Q: What does it take to grip a site where exposed strands and hydrophobic side chains lie among charged residues?

A: A binder has to cover the greasy surface while giving any buried polar group a partner. Here the target is a DUF1795 domain-containing protein from Amycolatopsis, and the binder is a 67-residue miniprotein. All structures and verdicts on binding are computed rather than measured.

Q: The target sequence is: MVATIPVPIEFSLPEGWRSVPPDAVNAEEVAFVALRPPSLKGFTPNITITGELQDRGVPLSQLADEALERLRRGAPDAQLGRRNEVGSADNPGLTQAVRMSLLLDDKPEQLVQLQVFLGMRDTRDESRYAVLQIVLSALAEQFSQVVGDFQNFLSTIRPEGAR

The starting binder, the first parent, is: MSAWIRKNGALFDPETGRYRFESDFENAYRDGRFSWRDFIAEILQALESLFSGSDDPEALAEALASA

The two are predicted to dock like this:
Amino acid sequence: MVATIPVPIEFSLPEGWRSVPPDAVNAEEVAFVALRPPSLKGFTPNITITGELQDRGVPLSQLADEALERLRRGAPDAQLGRRNEVGSADNPGLTQAVRMSLLLDDKPEQLVQLQVFLGMRDTRDESRYAVLQIVLSALAEQFSQVVGDFQNFLSTIRPEGAR
Amino acid sequence: MSAWIRKNGALFDPETGRYRFESDFENAYRDGRFSWRDFIAEILQALESLFSGSDDPEALAEALASA
């Protein structure tokens, strides 16, 4: 994957989180990875950011459904919790929660993802449309400890270097 | 003073601790028709509402509400 995040954003990581190279954690398809040590049962909470150009008119719900299908290839029991859609036709947003099972040391554990999709059109070329996907992943028993950090992270995101 | 360096897939400012991504969408946010602050506020509200409802709302709500 050679594309960078297609929209200019700036952000901070919450206290206790650090970035790592995506290829060092076998996440070559994402643009950015942050981890929140320590691990629990071999799993470290993480935030990932991906961004891609998309065809004009592709609804975020379609991309969100595709994300769920990709998860089901690795975790067939992945289920959608709630999904909310916000924003406008030109700048849509979508949030969803997904749950799935993992086997950690032969014990089933529940993983939760909060997925956020943001769609944006280029103001100079309306044929260009970009979607940013931001995902928090954590075990269910870690979730209450990190969900506030994820909300804080999202609140730090600024366009154009926060002018 | 501060110089942005490449770190882990993004540009990083060691003095502020902030990360930044370059994009050829340079004009996407300067139009004034798009309030990023209002948009993120809507996202945060929508995200928080996920905790109050799910396919199994009692289990999700309990995991999210208690620690």

What happens when the binder takes R20K and L50G?

A: Little change is expected, so the parent stays. K20 forms a salt bridge with target E160, while G50 gives up the helix's packing against target R82, T95 and Q96. Gain and loss may cancel.

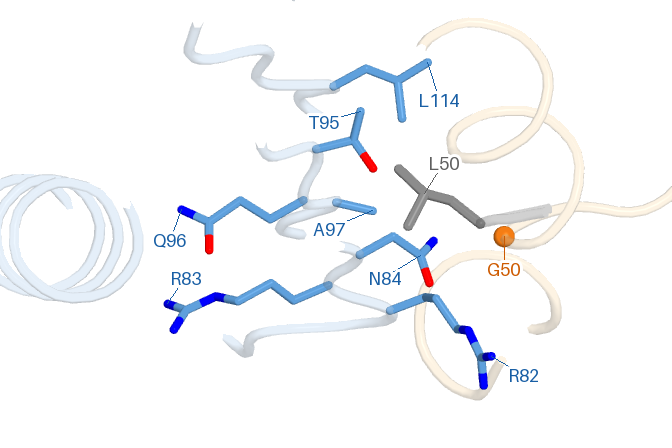
L50G near target R82, T95 and Q96, with the old side chain gray, the new orange and target residues blue. Dashes in these pictures mark polar contacts in a single prediction; some don't hold up in repeat predictions, and the text doesn't count them.

Q: What about F21M with R30L?

A: The predicted effect is neutral. Methionine preserves the strand's backbone bond to target I9 and its hydrophobic contacts with target I5, F11 and F32. In a loop, L30 lets go of target E160.

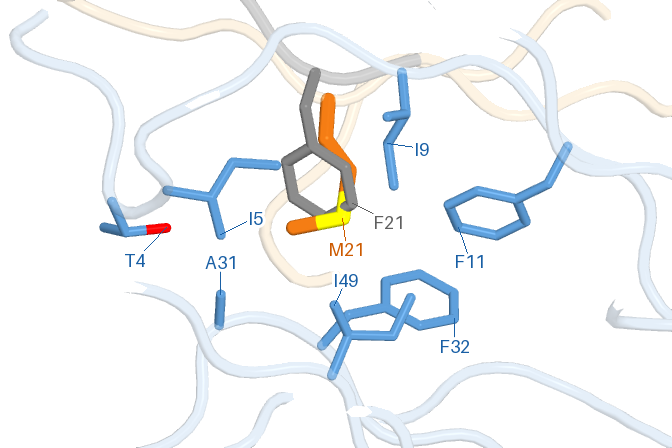
F21M beside target I5, F11 and F32.

Q: And F25Y, L44F and S54Q?

A: These are expected to hurt, and no reliable pose emerges. The parent's F25 nestles against target V7, L53 and A130, and its L44 against target L154. Larger replacements might crowd either spot.

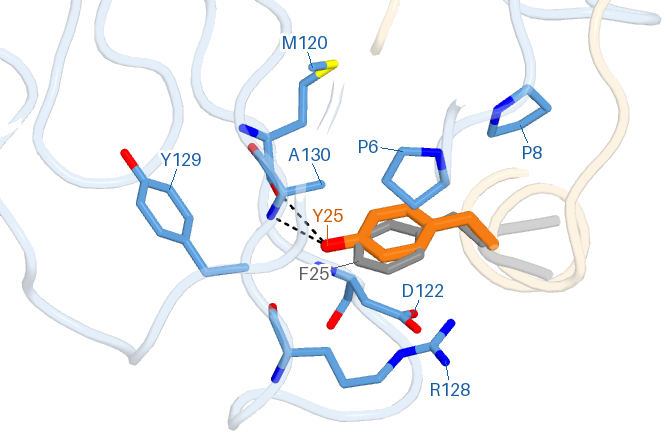
F25Y near target R128 and A130.

Q: How do R18A, F25M and E48M fare?

A: Binding is expected to suffer. Alanine removes the strand's salt bridge to target E10 and hydrogen bonds to target S12 and T156. M25 covers less of the ring's pocket, and M48's contact with target Q151 apparently cannot compensate.

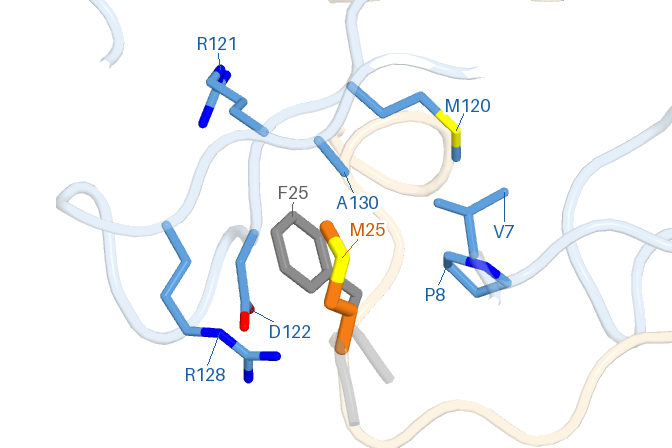
F25M near target P8, D122 and A130.

Q: What of N8S, F25Q and Y29R?

A: This candidate is expected to hurt. The shorter S8 no longer reaches target P21, polar Q25 leaves the pocket, and R29 abandons target M120 and P159. Any of these losses could matter.

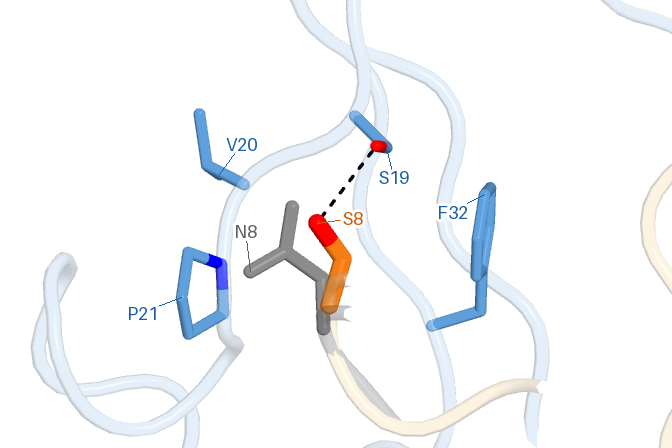
N8S beside target S19, V20 and P21.

Q: What do E26K and R30H do?

A: They are expected to make little difference. K26 adds backbone hydrogen bonds to the target loop at D122 and T123, while H30 loses target E160.

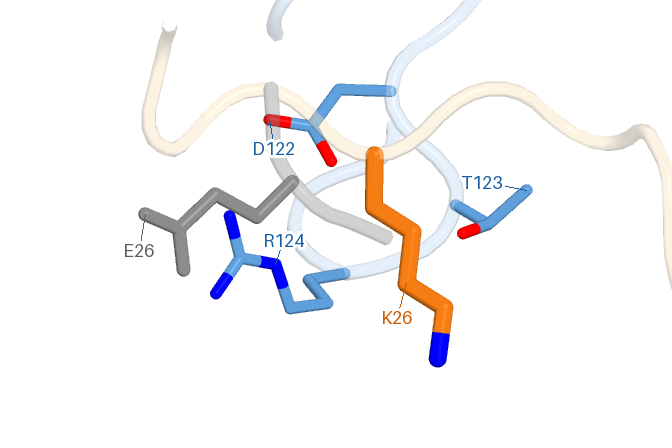
E26K beside target D122, T123 and R124.

Q: How about N8D, A61L and A67P?

A: Together they are expected to help, and this candidate becomes the parent. L61 extends the second helix onto target Q110 and A140, which alanine did not reach. That added packing is a plausible cause, since D8 retains most of asparagine's contacts around target S19 and P67 only grazes the target.

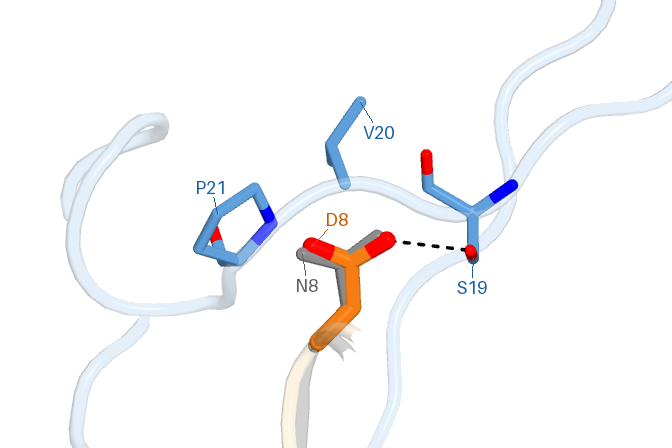
N8D beside target S19, V20 and P21.

Q: What comes of E48D, L60F and L61F?

A: The combination is expected to hurt. F60 loses leucine's contact with target F143, and F61 shifts from target Q110 and A140 to A97 and V112. The rings may be too bulky here. D48, like glutamate, scarcely meets the target.

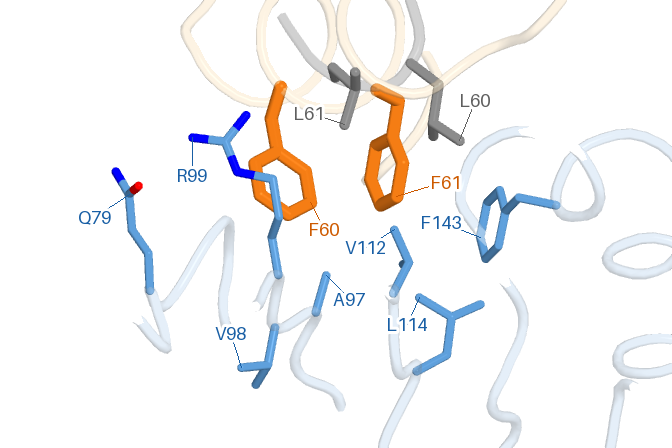
L60F and L61F near target A97, V112 and F143.

Q: And D24N, L44K and S49T?

A: Weaker binding is predicted. N24 forfeits the salt bridge to target R128, and T49 loses a backbone bond to target R82. K44 bonds to target S155 but leaves L154, perhaps a poor trade for hydrophobic packing.

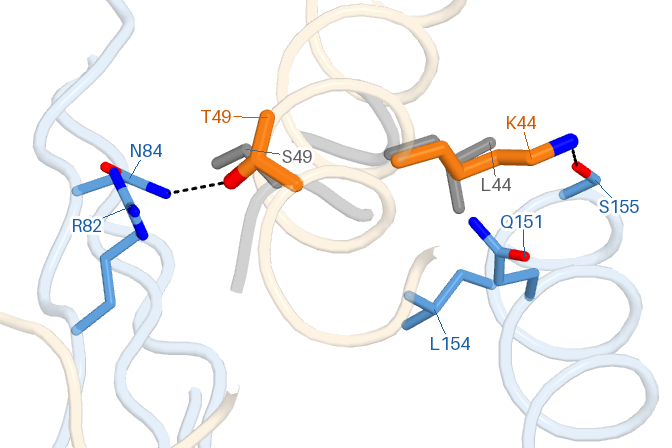
L44K and S49T near target N84, L154 and S155.

Q: What is predicted for F21Y with A63K?

A: This pair is expected to help and is carried forward. Tyrosine keeps an aromatic ring against target I5, F11 and F32 and adds a hydrogen bond to the backbone of target A31. K63 sits near the like-charged target R82, although neighboring binder L64 gains packing. Neither mutation can take sole credit.

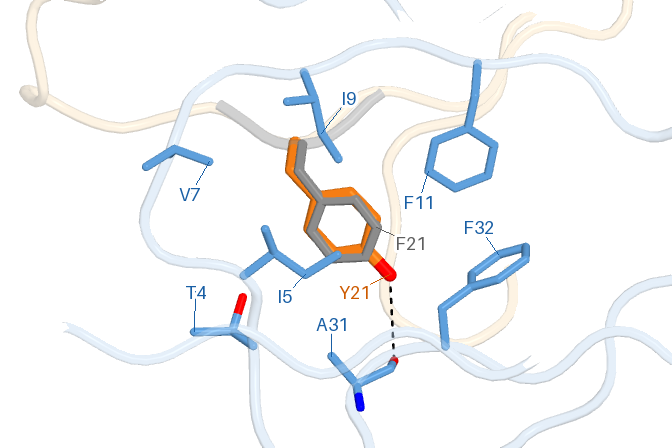
F21Y beside target F11, A31 and F32.

Q: What about K7N, Y21L and P57A?

A: They are expected to hurt badly. L21 still fills the hydrophobic patch but cannot bond to target A31, and A57 loses proline's hold on target A140 and E141. N7 gains a bond to target S19 as binder Y19 loses one. Methionine was tolerated at 21, so the missing ring alone seems an insufficient explanation.

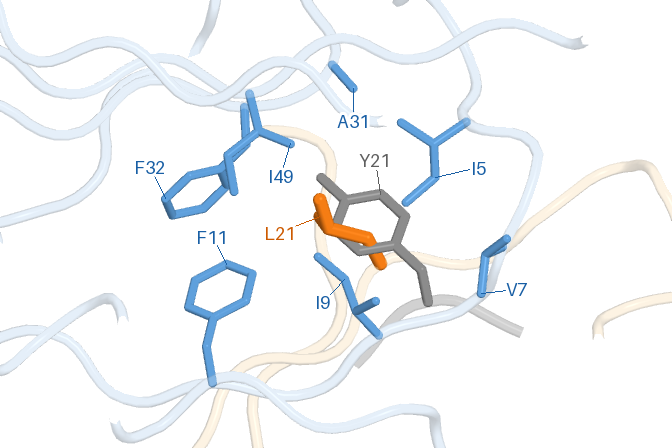
Y21L among target I5, F11 and F32.

Q: How does P57T with A65L compare?

A: It is expected to hurt. T57 exchanges target A140 and E141 for S144, and L65 loses a backbone bond to target Q79. Binder L50 also loses packing, suggesting that the helices settle differently.

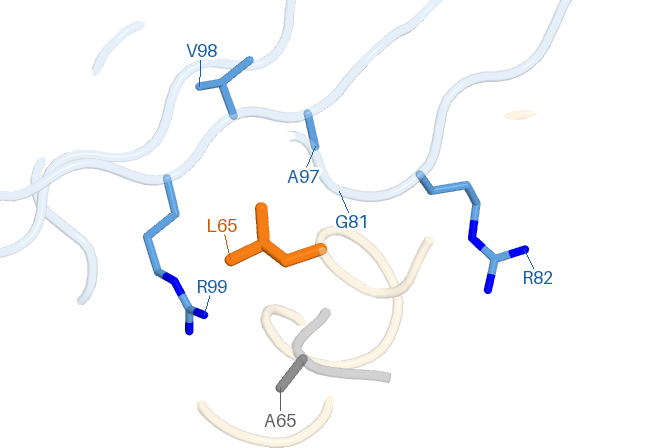
A65L near target R99, with the old binder laid onto the new pose.

Q: And R18E with L47I?

A: A large loss of binding is expected. E18 pairs with target R158, but places a negative charge beside target E10 and drops arginine's hydrogen bonds. I47, branched close to the helix backbone, loses target T95, as does binder L50. Both charge and shape could contribute.

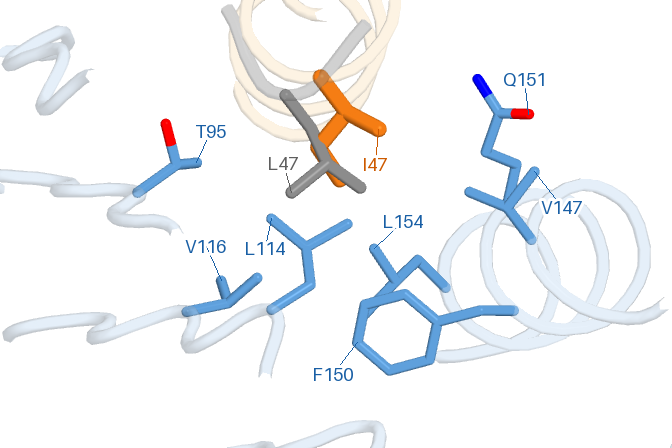
L47I among target T95, L114 and F150.

Q: What follows from L50E, E62Q and L64M?

A: These are expected to hurt. E50 keeps target R82 but loses T95, Q96 and A97, while M64 retains only target A97. Q62 has no lasting contact. Thinner packing beneath both helices is a likely reason.

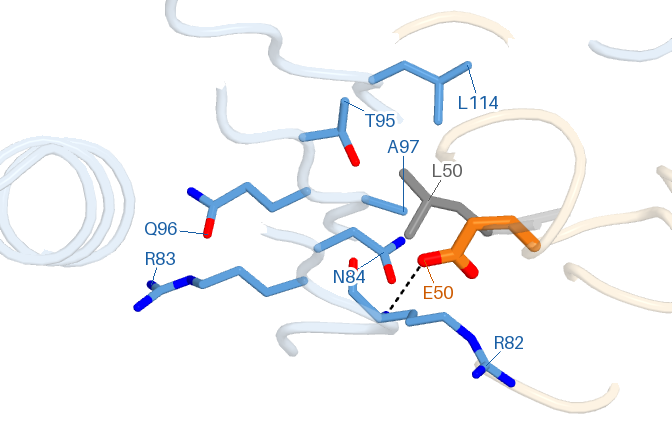
L50E near target R82, T95 and A97.

Q: How about K7R, E48D and L50V?

A: The set is expected to hurt severely. R7 and D48 remain peripheral, while V50 reaches only target R82 and binder L61 loses target R99. Glycine at 50 was tolerated in an earlier parent, so lost leucine contacts do not fully explain this. Valine and aspartate may also unsettle the helix.

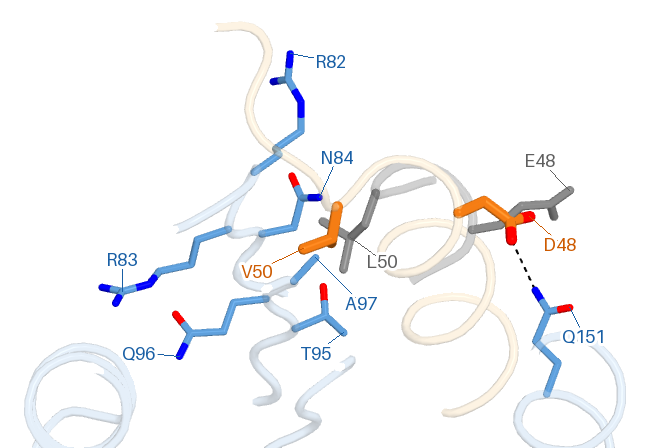
L50V and E48D near target R82 and Q151.

Q: And D8M, L47M and L60I?

A: Much weaker binding is predicted. M8 cannot make aspartate's hydrogen bond to target S19, and binder Y21 loses target A31 and F32. Yet M47 keeps leucine's partners and adds target L154, and I60 still meets target F143, so the contacts leave the size of the drop unclear.

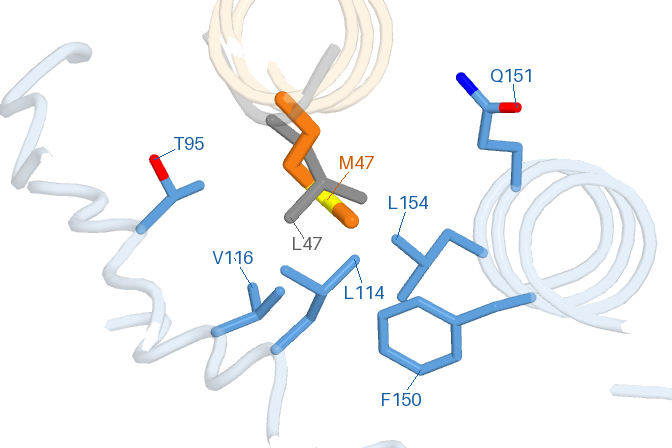
L47M among target L114, F150 and L154.

Q: What do R20V, E26V and A28H bring?

A: No real change is expected. V20 largely releases target E10. V26 loses a salt bridge to target R124 but keeps its backbone bonds, while H28 gains contacts with target M120 and R121, possibly evening things out.

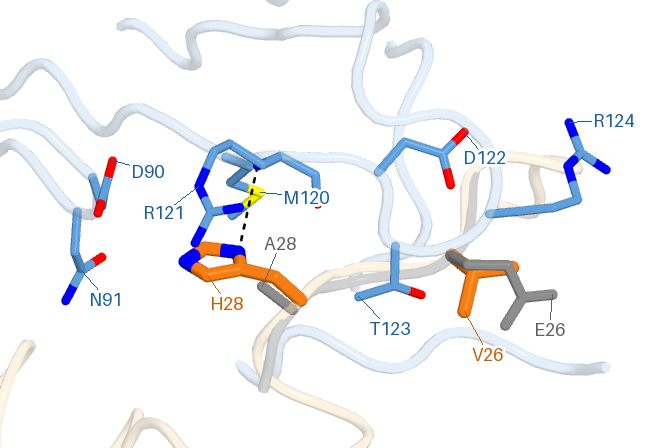
E26V and A28H near target M120, R121 and R124.

Q: What about E26R with N27I?

A: The pair is expected to help and becomes the parent. I27 packs against target P8, M120 and P159, a nonpolar patch that asparagine hardly engaged. R26 keeps a backbone bond to target T123 but turns the salt bridge with target R124 into a like-charge encounter. Isoleucine is the likelier contributor, though it is never tested alone.

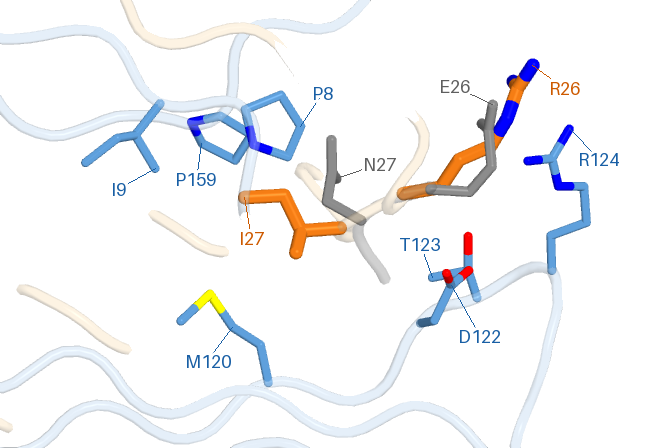
E26R and N27I near target P8, M120, R124 and P159.

Q: Which design is best overall?

A: That one, which carries N8D, F21Y, E26R, N27I, A61L, A63K and A67P. It is predicted to bind far better than the start, with a confidently modelled interface.

Its sequence is: MSAWIRKDGALFDPETGRYRYESDFRIAYRDGRFSWRDFIAEILQALESLFSGSDDPEALLEKLASP

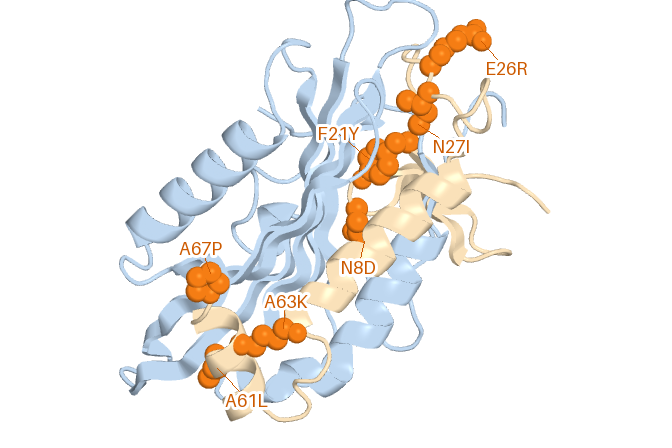
The final complex, with the target pale blue, the binder pale orange and side chains that differ from the start as orange spheres.

Q: What does this target want from a binder?

A: The predictions favor a strand whose Y19 and Y21 pair through their backbones with target F11 and I9, with R18 supplying positive charge beside target E10. Tyrosine is favored at 21, though its bond to target A31 is absent from the final model. Position 8 seems to suit aspartate or asparagine near target S19.

In the following loop, the models favor D24 opposite target R128, phenylalanine in the pocket at 25, and a hydrophobic residue at 27. Positions 20, 26 and 30 appear more tolerant.

Along the helices, W36, F39, I43 and F51 provide hydrophobic cover throughout, although none is mutated. The predictions favor leucines at 44, 47, 50, 60, 61 and 64, and proline at 57.

Since the mutations come in groups, the cautions are inferences: avoid removing the charge at 18, replacing F25, putting charges at 44 or 50, or assuming that another hydrophobic side chain can stand in for a well-fitted leucine.